# Changing an antibody Fv against ribosomal protein bS6

A phenylalanine sits on a helix of bS6, a protein of the small subunit of the bacterial ribosome and our target here. Beside it are a glycine, a leucine and an alanine, with charged residues earlier in the helix and on the neighbouring strands. All structures and outcomes below come from a predictive model, and none has been tested experimentally.

Target: MKKYEIMYILNANIDEETRKQVMERLHGFILANGDKIVEVNEKDWGLRDLAYEINFQSKGYYVVLTVEAENDLGVKEFERQCRIDTQNVLREMTVAL

Starting Fv: VH: QVQLVQSGGGVVQPGRSLKLSCLASGYGFDVPVINWVKQRPGRGLEWIGRIALKNGITHYNQDFKDRFTISRDKSKNTLYLQMNSLRPEDTAVYYCARETVSFLADWGQGTLVTVSS VL: DIQMTQSPSTLSASVGDRVTITCKASENIRSFLSWYQQKPGKAPKLLIYGASSLQTGVPSRFSGSGSGTDFTLTISSLQPDDFATYYCGQSDKDPWTFGQGTKVEVK

In silico complex, binder last:
Amino acid sequence: MKKYEIMYILNANIDEETRKQVMERLHGFILANGDKIVEVNEKDWGLRDLAYEINFQSKGYYVVLTVEAENDLGVKEFERQCRIDTQNVLREMTVAL
Amino acid sequence: QVQLVQSGGGVVQPGRSLKLSCLASGYGFDVPVINWVKQRPGRGLEWIGRIALKNGITHYNQDFKDRFTISRDKSKNTLYLQMNSLRPEDTAVYYCARETVSFLADWGQGTLVTVSS
Amino acid sequence: DIQMTQSPSTLSASVGDRVTITCKASENIRSFLSWYQQKPGKAPKLLIYGASSLQTGVPSRFSGSGSGTDFTLTISSLQPDDFATYYCGQSDKDPWTFGQGTKVEVK
Repeated sequence: MKKYEIMYILNANIDEETRKQVMERLHGFILANGDKIVEVNEKDWGLRDLAYEINFQSKGYYVVLTVEAENDLGVKEFERQCRIDTQNVLREMTVAL
Repeated sequence: QVQLVQSGGGVVQPGRSLKLSCLASGYGFDVPVINWVKQRPGRGLEWIGRIALKNGITHYNQDFKDRFTISRDKSKNTLYLQMNSLRPEDTAVYYCARETVSFLADWGQGTLVTVSS
Repeated sequence: DIQMTQSPSTLSASVGDRVTITCKASENIRSFLSWYQQKPGKAPKLLIYGASSLQTGVPSRFSGSGSGTDFTLTISSLQPDDFATYYCGQSDKDPWTFGQGTKVEVK
């Protein structure tokens, strides 16, 4: 069993309902691999400053996941989907723990 | 919001087979994981297993694995529960339910299966 | 398999009562515990997930607490709509398992 920490940053301008839908869709790619999301840590800093400007924005909505998995296939699919969803996802980082 | 519409139940004799359906509407191919749950009268809930709609990966409760098969038809956005060699103790209501972060958020209306001689 | 034991099996209560239902797991399930409400002829409805998180659309009189092996569902002031059967379920390990249910009925 391997553990991962995933931080991803959503567009700060997304309304709460759309943000929940985006989060559920993205998390679904991890769950579909049979992986377990142990924690979803949402920071209510949709207004938190970014370390540098992304897409002309200085703020983002941060989400940190802790994931348990037998392999990295779900985490890699999550990362790929984040890269495709340029409208909603500003950045994604994954660290093996 | 996702709606799960179930069908395919009925009365069958022991030893026969039955295939239950669970149609996911309100989402396209994005419904990620569906679970099947059995409820016998007065016996509570039993988890049968789950399937990821997108890729077909399944996980089973060992108690059901040898007689029950979970599958999907991605083109119809439909999940199936194939039940073989049915026994009287398989008489139950069967639910499909959408998994979100390891809990069952949206449930179908249930399908009654009656196995009687 | 992880055994889930609910107490009590049946509970008689009146509107306005504080109702407490407990759920014990046979092993540590961390906070992978959910509470479901079920009325006759209907599917279960998710109330609480992650031991203590309230599902969208669920009245705030419902609350959950606990971690590890001991969990509690509390209804702070019972309403007519709350007479139902309640199930806990663990999702830490396969196979997922459920408590036997607690029927909350009119006193």

Residues are numbered sequentially along each chain, with binder positions marked VH or VL. Each mutant is built on, and compared with, the best design so far, called the reference.

1. What does VH Pro32Gln + VL Phe32Tyr do? The mutant underperforms in silico. In the starting design, VH Pro32 in CDR-H1 has no stable contact, while VL Phe32 in CDR-L1 rests against target Lys36 and Val38. The model cannot place the mutant with confidence, so the effects of the two changes cannot be separated.

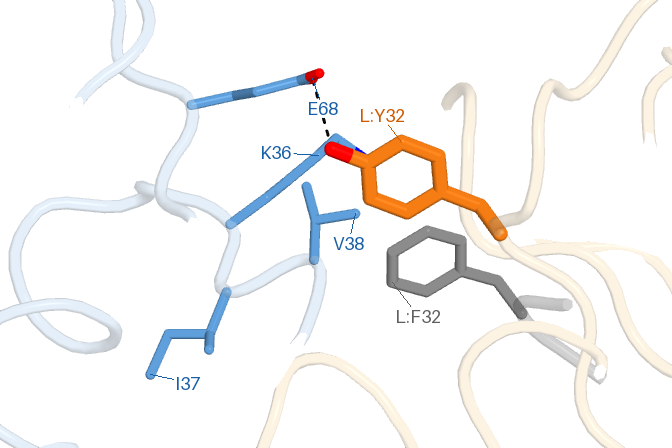
VL Phe32Tyr near target Lys36, Val38 and Glu68, with the old side chain in gray, the new one in orange and target residues in blue. In every panel, a dashed line is a polar contact in that particular model; the description keeps to bonds found in a majority of the models.

2. How does VH Ala52Arg + VH Thr100Ser fare? The predicted effect is strongly negative. In the reference, VH Ala52 in CDR-H2 touches target Ala32, and VH Thr100 in CDR-H3 lies against target Glu24. No reliable pose emerges for the mutant. Arginine may be too long for a spot where two alanines meet, though the serine could also contribute.

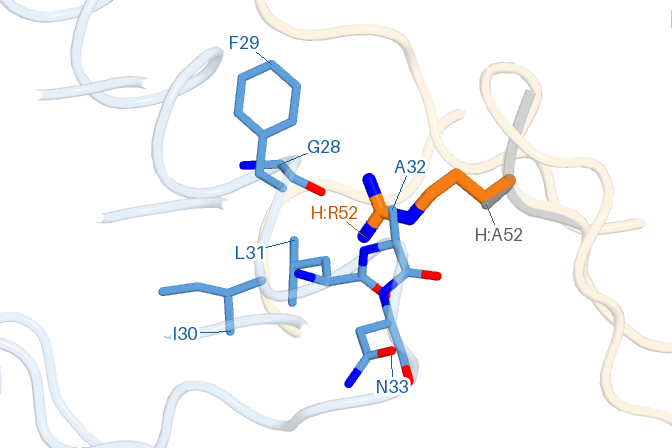
VH Ala52Arg, laid onto the earlier design's pose, beside target residues Gly28 to Asn33.

3. What about VH Lys54Trp + VL Phe32Glu? This pair is predicted to be highly deleterious. VH Lys54 in CDR-H2 leans on target Phe29, close to the like charge of target Arg80. Tryptophan removes that charge, but glutamate takes away the VL ring covering target Lys36 and Val38. The mutant's pose is too uncertain to show which matters more.

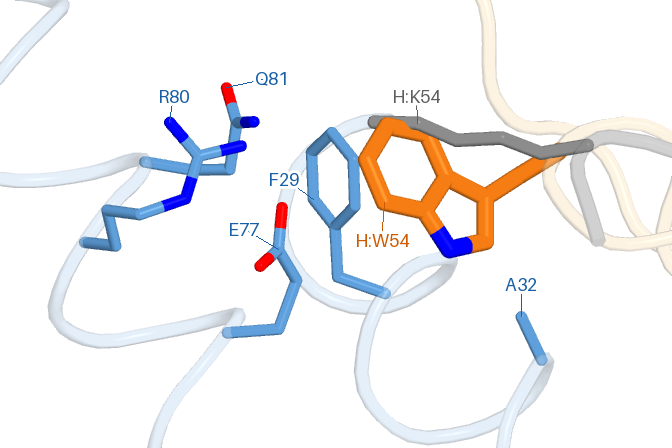
VH Lys54Trp with target Phe29, Ala32, Glu77 and Arg80.

4. Does VH Asp30Tyr make a difference? It is predicted to be neutral, and the reference stays. The CDR-H1 aspartate forms a salt bridge with target Arg25, whereas tyrosine lies against target Glu24 and Arg25. Packing a ring on these long side chains seems to make up for the lost charge pair.

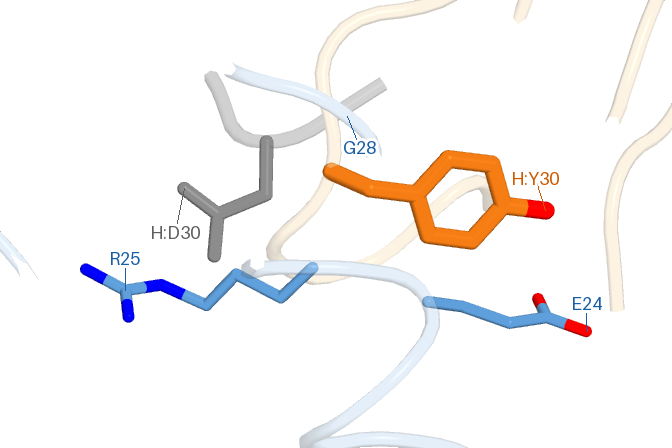
VH Asp30Tyr beside target Glu24, Arg25 and Gly28.

5. What follows from VH Ala52Pro? The mutant outperforms in silico and becomes the reference. Proline keeps the contact with target Ala32 and also reaches target Gly34, in the loop after the helix. VH Phe29 now meets target Arg25, VH Pro32 meets target Ala32, and VH Lys54 forms a backbone-to-backbone hydrogen bond with that alanine, while the VH Asp30 salt bridge is lost. The benefit may come from this wider resettling of the loops.

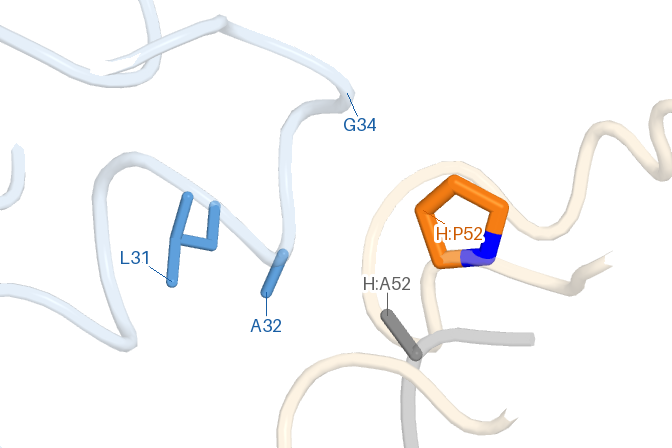
VH Ala52Pro next to target Leu31, Ala32 and Gly34.

6. What does VH Pro32Gln do alone? The predicted result is essentially unchanged, so it is not kept. The proline now lies on target Gly28 and Ala32, and glutamine holds neither. VH Asp30 regains its salt bridge, and VH Tyr27 and Val31 reach target Gln21 and Gly28, respectively, but the other contacts gained with VH Pro52 disappear. This casts some suspicion on VL Tyr32 in the first mutant, although the background differs.

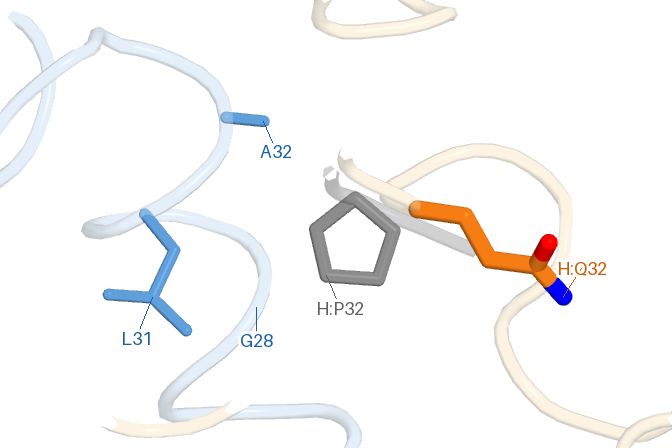
VH Pro32Gln with target Gly28, Leu31 and Ala32.

7. How does VH Lys54Phe + VL Asp94Asn compare? The predicted effect is positive, and both changes are carried forward. Position 54 trades its packing and backbone bond at target Ala32 for packing on target Phe29 and Glu77. VH Val31 gains target Phe29, VH Val33 gains target Ala32, and VH Arg50 hydrogen-bonds to the backbone of target Leu31, while VH Pro32 and Pro52 lose contacts. VL position 94, in CDR-L3, has no lasting contact before or after. The new packing is a plausible cause, but neither change is tested alone.

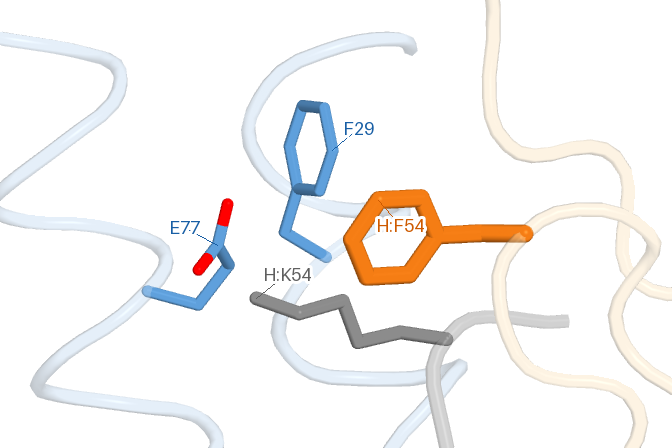
VH Lys54Phe with target Phe29 and Glu77, the old binder laid onto the new pose.

8. Does VL Ser91Asp shift the result? Its predicted effect is negligible, and serine stays. This CDR-L3 residue hydrogen-bonds through its backbone to target Lys36. Aspartate preserves that bond and adds a salt bridge to the lysine. The cost of stripping water from both charges may cancel what their pairing gains.

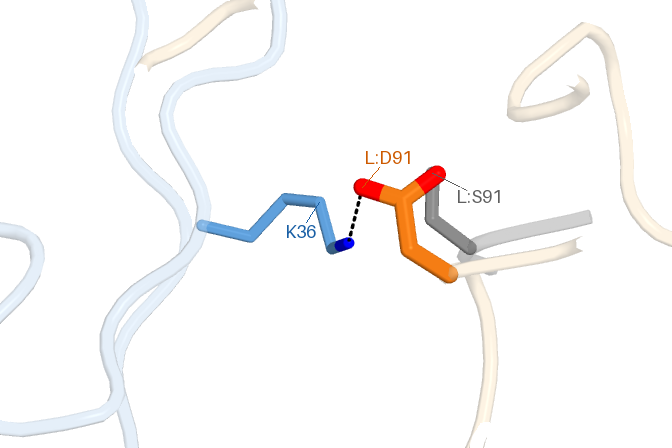
VL Ser91Asp beside target Lys36.

9. What happens with VH Val33Ser? The change is predicted to be deleterious. The CDR-H1 valine sits against target Leu31 and Ala32, and the smaller, polar serine holds neither. VH Asn55 picks up target Ala32, but VH Arg50 loses its hydrogen bond and VH Val101 slips off target His27 and Val40. The valine probably both covers a nonpolar patch and steadies its neighbours.

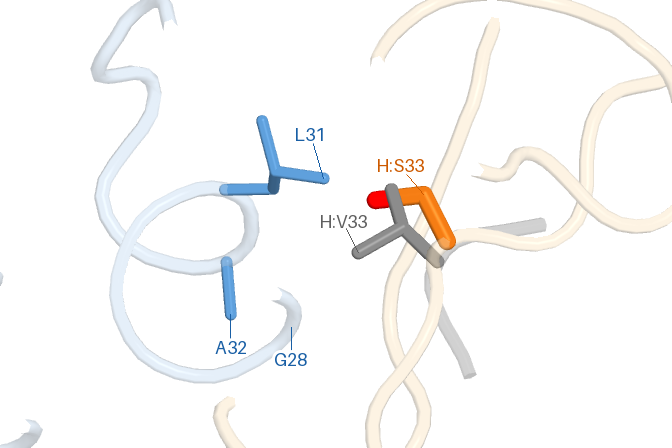
VH Val33Ser facing target Gly28, Leu31 and Ala32.

10. What does VH Asp30Tyr do on the current reference? It is again neutral in silico and is set aside. The salt bridge with target Arg25 gives way to packing on target Gln21 and Glu24, and VH Val101 loses target Val40. The exchange appears roughly even.

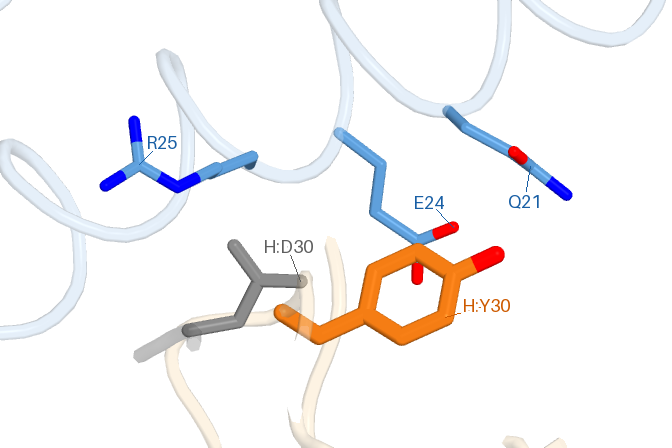
VH Asp30Tyr near target Gln21, Glu24 and Arg25.

11. And VH Asp30Asn + VL Phe32Tyr? This mutant underperforms by a wide margin in silico. Uncharged asparagine gives up the salt bridge and only grazes target Gln21, Glu24 and Arg25, while VL Tyr32 covers target Lys36 and Val38 as phenylalanine does. VH Val33 also loses target Ala32, and VH Val101 loses target His27. Unlike tyrosine at VH 30, asparagine offers little packing in return for the charge, which may explain the drop, though the added VL hydroxyl could share the blame.

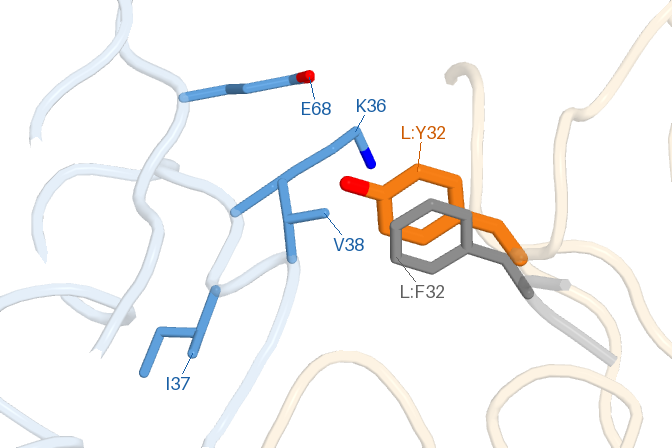
VL Phe32Tyr with target Lys36, Ile37, Val38 and Glu68.

12. Where does VH Asp30Asn + VH Arg50Ala lead? The predicted effect is sharply negative, and the model finds no dependable pose. The changes remove both the charge that pairs with target Arg25 and the CDR-H2 side chain that bonds to the backbone of target Leu31. Either loss could matter.

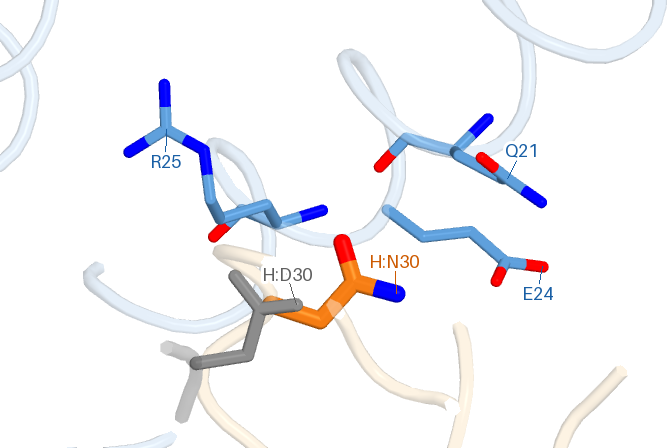
VH Asp30Asn beside target Gln21, Glu24 and Arg25.

13. What is the effect of VH Val31Gly? Next to none is predicted, and valine is retained. It lies on target Gly28 and Phe29, contacts that glycine cannot sustain. VH Val33 loses target Ala32 and VH Val101 loses target His27, but VH Asp30 moves against target Phe29. A more flexible CDR-H1 may be compensating.

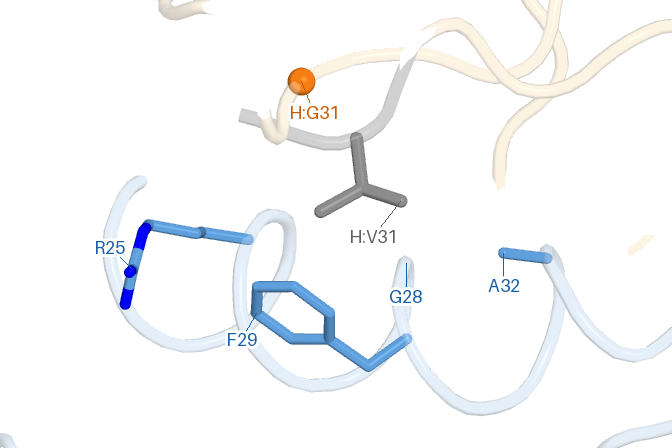
VH Val31Gly with target Arg25, Gly28, Phe29 and Ala32.

14. What comes of the reversal VH Pro52Ala? It is predicted to be beneficial and gives a new reference. Both residues touch target Ala32, so the contacts do not explain the gain. Proline no longer reaches target Gly34 once VH Phe54 and VL Asn94 are in place, so its earlier advantage may have depended on the surrounding loop.

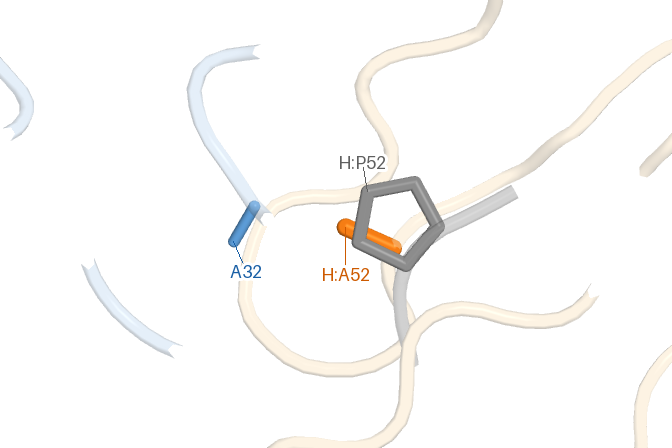
VH Pro52Ala against target Ala32.

15. Does VH Phe103Tyr matter? The mutant performs much like the reference in silico and is not adopted. Neither ring at this CDR-H3 position stays in contact with the target, so the hydroxyl has no evident partner there. Nearby, VH Val101 loses target His27 at no apparent cost.

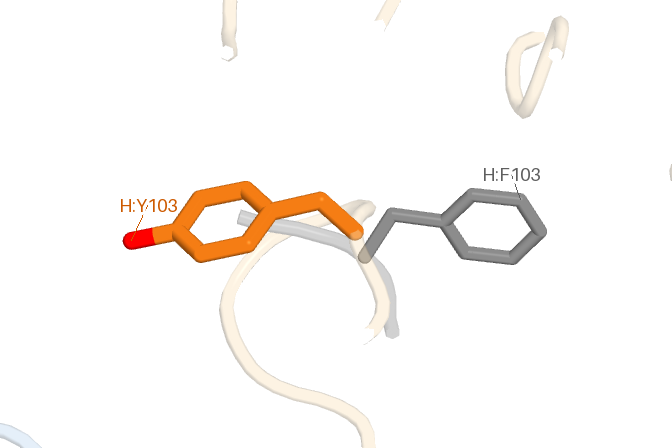
VH Phe103Tyr, with no target residue close enough to be drawn.

16. What do the VH changes Asp30Tyr + Pro32Phe + Leu53Arg + Phe54Asn do together? The mutant outperforms the reference in silico, and all are kept. VH Tyr30 replaces the salt bridge with a hydrogen bond and packing on target Arg25, which VH Tyr27 now touches too. VH positions 32 and 53 have no persistent contact before or after. VH Asn54 gives up phenylalanine's packing on target Phe29 and Glu77, merely brushing target Phe29 and Ala32. The tyrosines around the arginine may help, but VH Asp30Tyr alone was neutral in earlier backgrounds, and no single change can take the credit.

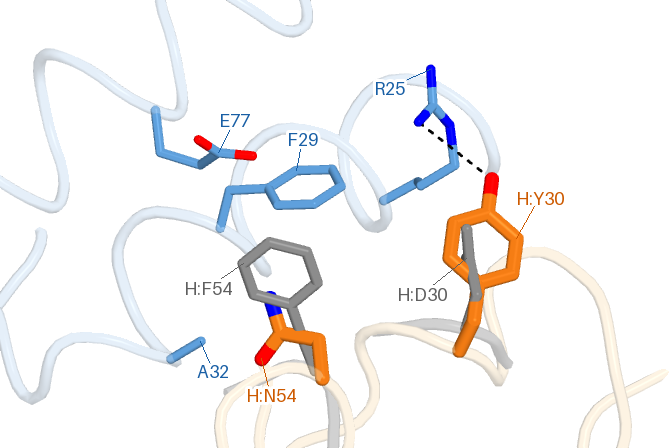
VH Asp30Tyr and VH Phe54Asn with target Arg25, Phe29, Ala32 and Glu77.

This last mutant is the best overall. It is predicted to be far better than the start, with a confidently modelled interface, and differs by VH Asp30Tyr + Pro32Phe + Leu53Arg + Lys54Asn and VL Asp94Asn.

Final Fv: VH: QVQLVQSGGGVVQPGRSLKLSCLASGYGFYVFVINWVKQRPGRGLEWIGRIARNNGITHYNQDFKDRFTISRDKSKNTLYLQMNSLRPEDTAVYYCARETVSFLADWGQGTLVTVSS VL: DIQMTQSPSTLSASVGDRVTITCKASENIRSFLSWYQQKPGKAPKLLIYGASSLQTGVPSRFSGSGSGTDFTLTISSLQPDDFATYYCGQSDKNPWTFGQGTKVEVK

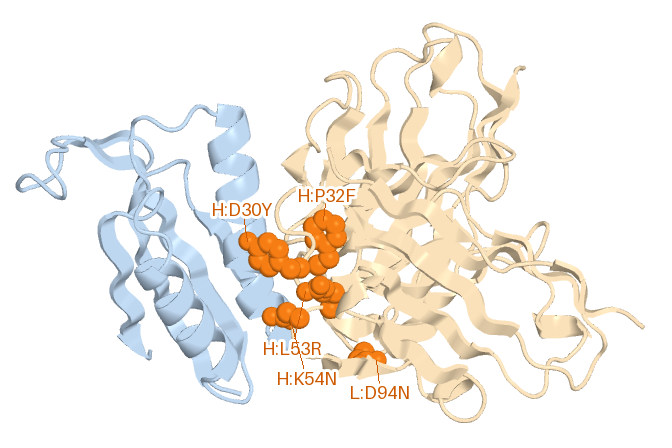
The final complex, with the target in pale blue, the binder in pale orange and side chains that differ from the start as orange spheres.

So what does bS6 want from a binder? Around target Leu31 and Ala32, the predictions favor compact nonpolar side chains: valine at VH 33, and alanine or, depending on its neighbours, proline at VH 52. VH Arg50 and Asn55 add hydrogen bonds to the target backbone there. At target Arg25, they favor either an aspartate at VH 30 to pair with the charge or a tyrosine to pack on the helix, joined in the best design by VH Tyr27.

Toward the strands, the modelled interface uses nonpolar VH Val101 on target His27, Ile37 and Val40, aromatic VL Phe32 on target Lys36 and Val38, and the backbone of VL Ser91 at target Lys36. VH Arg98 pairs with target Glu24 and VL Arg30 with target Glu68, though neither these arginines nor VH Val101 is varied here. VH positions 31, 32 and 54 appear more forgiving, and an extra salt bridge from VL 91 brings no predicted gain.

The clearest change to avoid is serine at VH 33. The predictions also disfavor mutants with VH Asn30, Ala50 or Arg52, or with tyrosine or glutamate at VL 32, but each of these comes with a second change, so its own cost remains uncertain.